The target was a DUF3347 domain-containing protein from Bacteroidota.

Target sequence: MKKTLLFAAAMLLGSVAFAQNTDVLVKNYISVKNALVLSDDKAVAQAATVLQKSIADDKELAKNTALTKAVNKMTDAKNLEKQRASFYEVSTLIWKLVKDADKVSQPVYYQYCPMADGYWMSTEKNIENPYYGASMLKCGRVVETKE

Starting minibinder: DEEEEEELRKIFEAAMMFAKAMKRQKPKMSREEQEEIVRQFIESQMEEAERRGLLSRRVRRVLRRIRRLLLRAVREDEDPEELVRRLRRRVLGR

Computed backbone of the complex, before any changes:
């Protein structure tokens, strides 16, 4: 009974912490996406730095070497084109984490634009394309949903 | 006027970029997907011009002509860049 209680409590605490980490990760990712939608390379750099710091400050996320490297590449990008190229890899790596999460606080929509051949996430079903911004704002479709 | 001419220049710049991307990505899309993306592109351009207060009768007409040419390029397997470039010359002189 004591061992079963401790095991159950540890699982509950781990689940809550993982859900909170995922929600913060998605929130900071969405800030980058929204800056890309606006084609604002300075806002992208600022949002990417916040995302980078939140990953580095999280004990579990900091262990994800691939995600850390992808986000570092995005923060080092010197223009919007390179920011968008790096954003693709960041998107696929974070989506993998979102899919594996037990729970998210709100639906996360995985979206795809064949013109960009690129994926991204949004917390809204409506399409605001981060690879093209205003040029093709509505290019895309929801291809998977995490609820 | 000068604002309208600048809006048309931005529209043709976007249309040329779209046409180039369309050619590059064509093997990854069905005809139906290509037609839908053309419609979405034109809708986006109309919304942006409207947001800027520049969706005049002339701008709307040019966007409809670009839509027609891009849809024709999909349906007739024509070069969308050349069709848009030709229209740009007629509308802007270069």
């Amino acid at each position: 009974m004591k061992k079963t209680l401790l095991f159950a409590a540890a699982m509950l605490l781990g689940s809550v912490a993982f859900a909170q980490n995922t929600d913060v990760l998605v929130k900071n990712y969405i800030s980058v996406k929204n800056a890309l939608v606006l084609s604002d390379d300075k806002a992208v750099a600022q949002a990417a730095t916040v995302l980078q710091k939140s990953i580095a400050d999280d004990k579990e996320l900091a262990k994800n070497t691939a995600l850390t490297k992808a986000v570092n590449k995005m923060t080092d990008a010197k223009n919007l084109e390179k920011q968008r190229a790096s954003f693709y890899e960041v998107s696929t790596l974070i989506w993998k984490l979102v899919k594996d999460a037990d729970k998210v606080s709100q639906p996360v929509y995985y979206q795809y634009c064949p013109m960009a051949d690129g994926y991204w996430m949004s917390t809204e079903k409506n399409i605001e394309n981060p690879y093209y911004g205003a040029s093709m704002l509505k290019c895309g479709r929801v291809v998977e949903t995490k609820e | 006027d000068e604002e309208e001419e600048e809006e048309l220049r931005k529209i043709f710049e976007a249309a040329m970029m779209f046409a180039k991307a369309m050619k590059r990505q064509k093997p990854k899309m069905s005809r139906e997907e290509q037609e839908e993306i053309v419609r979405q592109f034109i809708e986006s351009q109309m919304e942006e011009a409207e947001r800027r207060g520049l969706l005049s009768r002339r701008v709307r007409r040019v966007l409809r002509r670009i839509r027609r040419l891009l849809l024709r390029a999909v349906r007739e397997d024509e070069d969308p860049e050349e069709l848009v470039r030709r229209l740009r010359r007629r509308v802007l002189g270069r």

All structures and outcomes here were computed rather than measured, with each swap judged by how a predicted interface scored.

The first design combined Q25R and I37L, and it scored about level with the starting sequence. In the binder's first helix, Gln25 had rested against the target's Met115. Arginine kept that contact, hydrogen-bonded to the backbone of the target's Pro114 and formed a salt bridge with its Asp117, while the binder's Lys28 lost its own bridge to that aspartate. In the second helix, Leu37 touched the target's Pro114 and Met115, where isoleucine had touched Met115 and Cys139. The changes may have amounted to an even trade, and the starting sequence remained the working design.

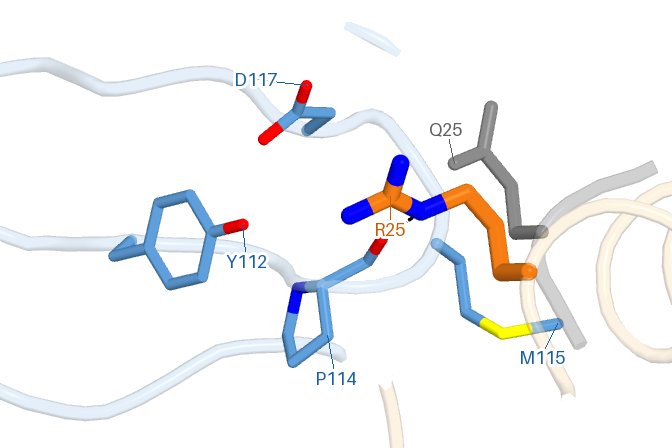
Q25R is shown near the target's Tyr112, Pro114, Met115 and Asp117, with the old side chain gray, the new one orange and target residues blue. Each close-up shows one of several predicted models, with close polar atoms joined by dashes; the text goes by what most predictions agree on, which may be fewer bonds.

E36Y was predicted to be harmless, though no help either. Neither glutamate nor tyrosine at this position in the binder's second helix made a lasting contact with the target, so the aromatic ring apparently had nothing to contribute. The swap was not kept.

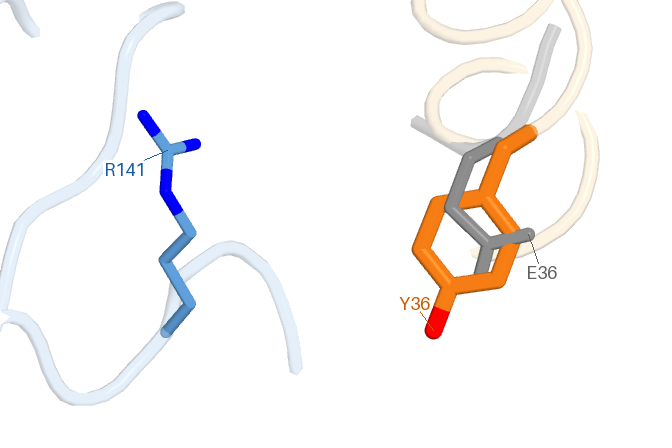
E36Y is shown with the target's Arg141.

Next came F18Q with Q45S, which ranked lower than the working design. Phe18, in the binder's first helix, had lain against the target's Met115 and Met136, whereas Gln45 in the second helix only grazed the target's Ser135. The variant could not be placed reliably on the target, so its new contacts were unknown. Methionines make good partners for an aromatic ring, and a polar amide in its place was a plausible cause, although the two swaps were not separated.

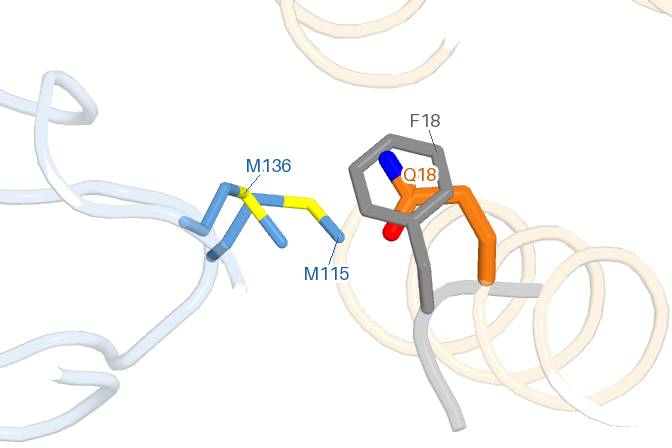
F18Q is shown with the target's Met115 and Met136.

Pairing Q25F with S44A was computed to be unfavorable. The binder's Gln25 had contacted the target's Met115, and its Ser44, in the second helix, had sat lightly against the target loop from Ala134 to Leu137. Both swaps removed a side chain's ability to hydrogen-bond, and the first added a rigid ring. Either could have mattered, and the prediction gave no dependable arrangement to inspect.

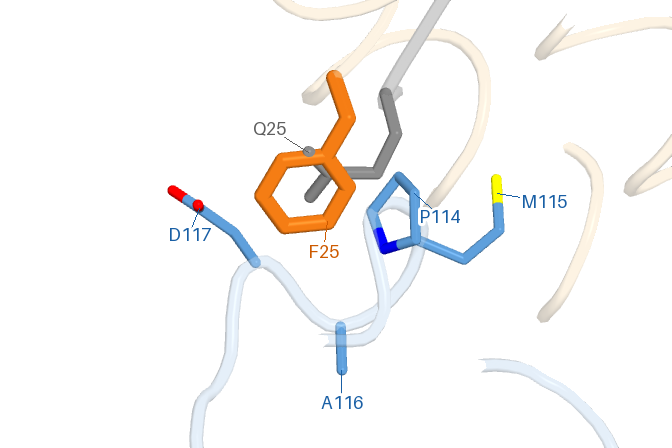
Q25F is shown beside the target's Pro114, Met115, Ala116 and Asp117.

A design carrying F18L and E47V ranked roughly the same as the working design. Leucine preserved the hydrophobic character of the binder side chain that had faced the target's Met115 and Met136, which may explain why it fared better than the glutamine design. Glu47, in the binder's second helix, had no persistent target contact to lose. The variant's placement was uncertain, however, so this was weak evidence of tolerance, and neither swap was retained.

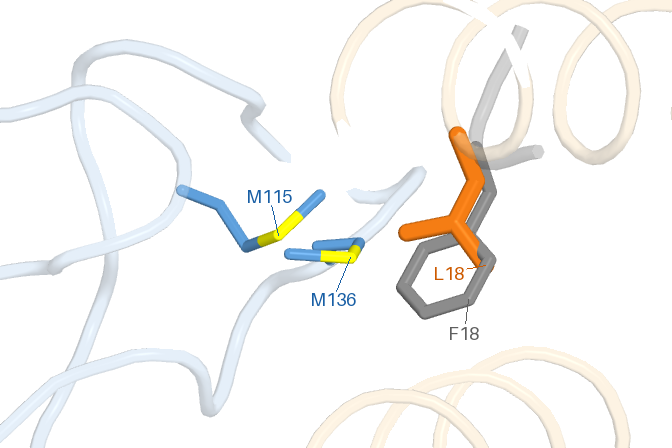
F18L is shown with the target's Met115 and Met136.

K28L together with E43W was predicted to be harmful. Lys28, in the binder's first helix, had formed a salt bridge with the target's Asp117, something leucine cannot do. Glu43, in the second helix, had only brushed the target's Lys138, and tryptophan replaced its complementary charge with a bulky ring. Lost charge pairing was a reasonable suspect, but no trustworthy complex emerged to confirm it.

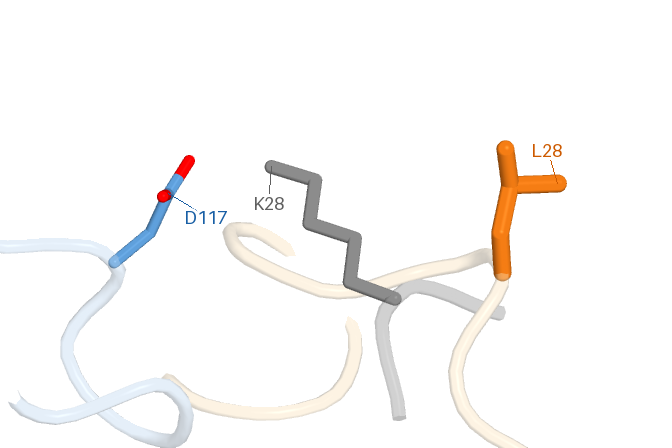
K28L is shown with the target's Asp117, with the variant overlaid on the earlier design's pose.

The combination of M29L and E43K also scored below the working design. Met29, in the loop after the binder's first helix, had nestled against the target's Pro114 and Met115. Leucine is similarly hydrophobic but branched and shorter, while lysine at binder position 43 would bring a positive charge near the target's Lys138. Poorer fit or repulsion could have been responsible; the binding geometry was left unresolved.

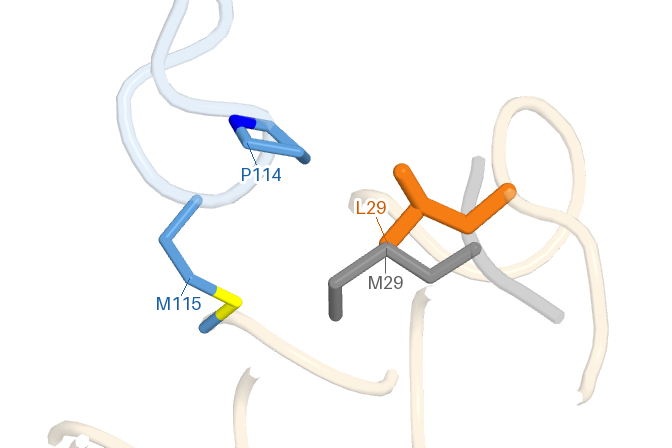
M29L is shown with the target's Pro114 and Met115.

With A21Y and M29V, the design was inferior by the score. Ala21, in the binder's first helix, had been just within reach of the target's Met115 and Tyr132, so tyrosine might have crowded that space. Valine at binder position 29 might have been too short to reach the target's Pro114 and Met115. Both ideas remained conjecture, since the variant found no convincing position on the target.

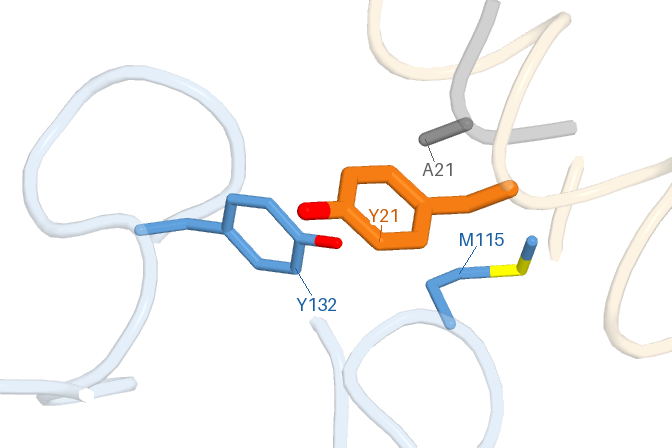
A21Y is shown with the target's Met115 and Tyr132.

M29E on its own ranked lower, and here the loss belonged to a single swap. It put a carboxylate where the binder's methionine had covered the target's nonpolar Pro114 and Met115, and the complex was again poorly defined. Taken with the leucine and valine designs, this suggested that the site suited a long, flexible, nonpolar side chain, though those earlier designs each carried a second swap.

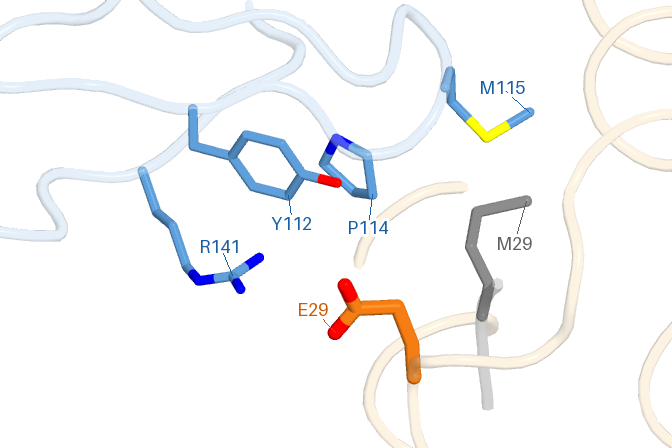
M29E is shown near the target's Tyr112, Pro114, Met115 and Arg141.

I37A with S56T was computed to be favorable, and the pair became part of the working design. The binder's Ala37 still touched the target's Met115 but no longer reached Cys139. That cysteine was picked up by the binder's Gln40, while its Ser44 settled against the target's Met136 and hydrogen-bonded to the backbone of Lys138. The binder's Met22 lost contact with the target's Met115. A smaller residue at position 37 may have let the second helix sit closer to the target loop. Binder position 56, in a loop, made no steady contact as serine or threonine, but its share of the gain could not be excluded.

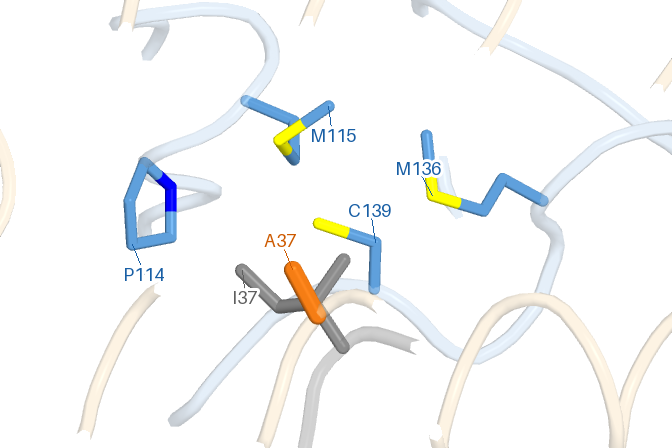
I37A is shown with the target's Pro114, Met115, Met136 and Cys139.

Q25H plus Q40Y scored far below this new working design. The binder's Gln40 had lain along the target's Lys138 and Cys139 and hydrogen-bonded to the Lys138 backbone, and its Gln25 had contacted the target's Met115. Both slender, flexible amides became rings, and no reliable docking was predicted. At position 25, both ring substitutions had now appeared in lower-ranking designs while arginine had been tolerated, hinting at a need for flexibility, though none was tested alone.

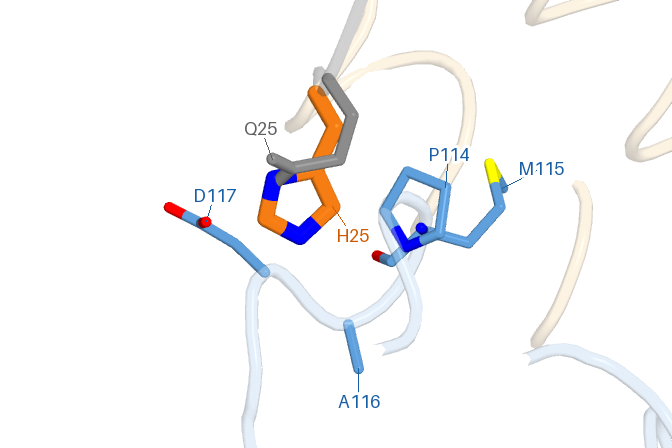
Q25H is shown beside the target's Pro114, Met115, Ala116 and Asp117.

The design with K28R and E47Q proved unfavorable in the computation. Arginine at binder position 28 preserved the salt bridge to the target's Asp117. The binder's Glu47, which in this working design paired with the target's Lys138, became a glutamine that hardly reached it. That lost bridge was the visible difference, but the larger arginine could equally have carried a cost, so the contacts did not settle the cause.

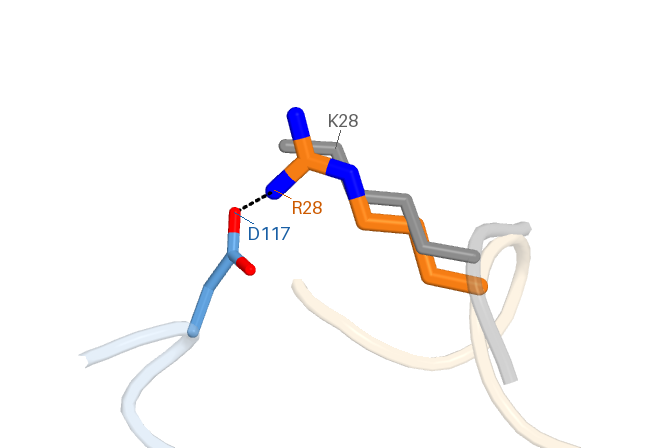
K28R is shown with the target's Asp117.

M17I and L71K together were far superior by the score, and both were carried forward. Met17, in the binder's first helix, had made no stable target contact, whereas isoleucine rested against the target's Tyr132. Along the same helix, Ala14 met the target's Ser135 and Arg24 hydrogen-bonded to its Tyr132. In the second helix, Ser44 gained contact with the target's Lys138, and Phe41 drew away from its Met136. A compact hydrophobic side chain against the tyrosine ring plausibly helped seat the first helix. Position 71, in the binder's third helix, stayed clear of the target, but an indirect effect of the lysine remained possible.

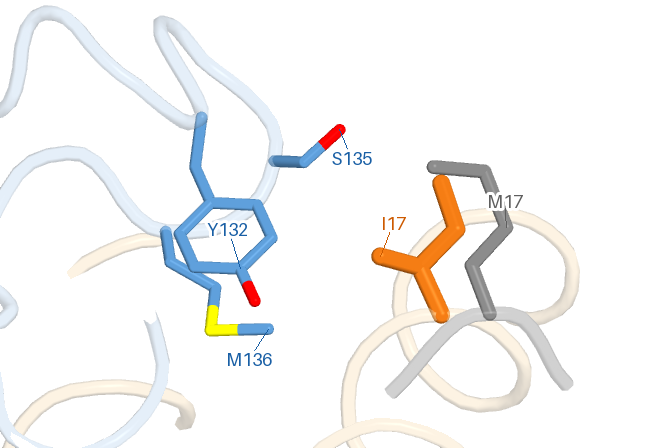
M17I is shown with the target's Tyr132, Ser135 and Met136.

Combining I17H with K28S was predicted to be very harmful. Neither new binder residue held a contact, so both the packing against the target's Tyr132 and the salt bridge to its Asp117 disappeared. The binder's Ala14 also left the target's Ser135, and the hydrogen bonds from its Arg24 to Tyr132 and its Gln25 to the Pro114 backbone were lost. Binder Phe41 regained the target's Met136, evidently without compensating. The first helix seemed to have loosened along its length, with the blame not divisible between the swaps.

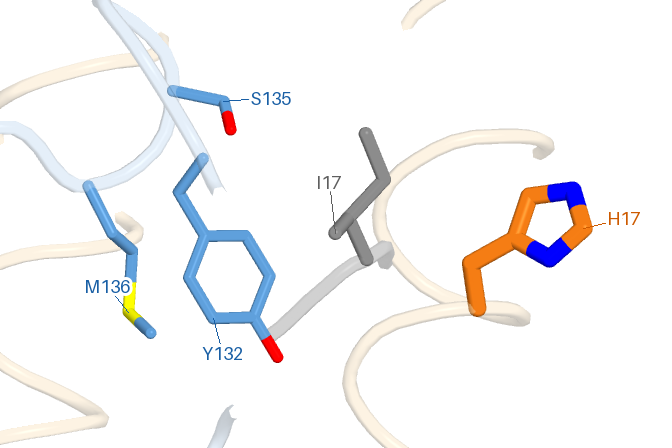
I17H is shown with the target's Tyr132, Ser135 and Met136.

Q40G and F41V, neighbors in the binder's second helix, ranked lower as a pair. Gln40 had been lying against the target's Lys138 and Cys139 and hydrogen-bonding to the Gly140 backbone; glycine kept only a faint contact with Lys138. Val41 met the target's Met136 more firmly than phenylalanine had, and the binder's Gln45 gained a hydrogen bond to the target's Ala134 backbone. Those gains probably failed to offset the missing glutamine, and glycine also tends to destabilize helices.

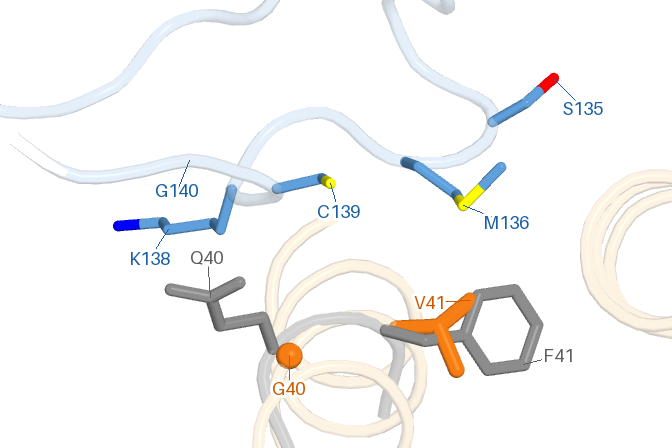
Q40G and F41V are shown with the target's Ser135, Met136, Lys138, Cys139 and Gly140.

E47V alone scored above the working design and was kept. The binder gave up its salt bridge from Glu47 to the target's Lys138, valine only skimmed Leu137 and Lys138, and binder Ser44 lost its packing against that lysine. These contacts did not explain the gain. They did show that the bridge was dispensable, which weakened it as an explanation for the K28R and E47Q result. The same valine had brought no net gain alongside F18L, so its value may have depended on the surrounding sequence.

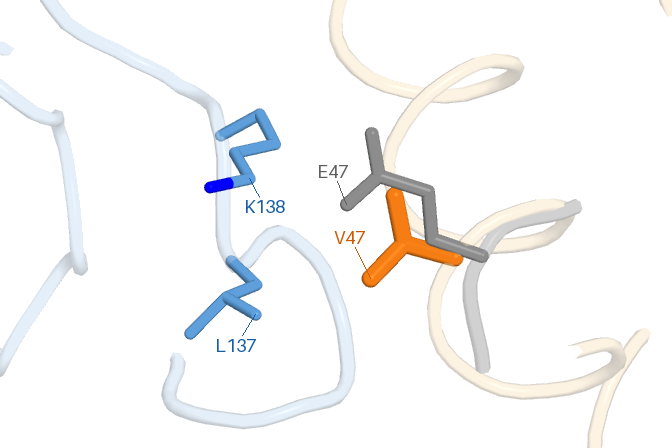
E47V is shown with the target's Leu137 and Lys138.

That was the best design overall, carrying M17I, I37A, E47V, S56T and L71K. It ranked far higher than the start, and its interface was predicted with confidence.

Final sequence: DEEEEEELRKIFEAAMIFAKAMKRQKPKMSREEQEEAVRQFIESQMVEAERRGLLTRRVRRVLRRIRRLLKRAVREDEDPEELVRRLRRRVLGR

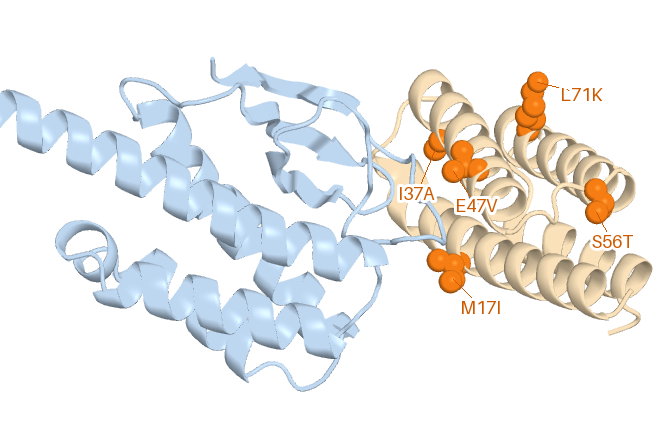
The whole final complex is shown with the target pale blue, the binder pale orange and the side chains that differ from the start as orange spheres.

For this target, the predictions favored nonpolar cover over its Pro114, Met115 and Met136, supplied by the binder's Phe18, Met29 and a small Ala37. At the target's Tyr132, they favored a compact hydrophobic residue at binder position 17, with Arg24 providing a hydrogen bond. Flexible polar binder residues lined the site: Gln25 reached the target's Pro114 backbone, while Gln40, Ser44 and Gln45 bonded to the backbone of its loop from Ser135 to Gly140. Binder Lys28 paired with the target's Asp117, and binder Glu33 with its Arg141, although that last pair was never tested. Valine was preferred to glutamate at binder position 47.

The clearest thing to avoid was a negative charge at binder position 29. On the weaker evidence of paired swaps, the predictions also disfavored shortening that methionine, polar residues at 17 or 18, rings at 21, 25 or 40, glycine at 40, and removing the positive charge at 28.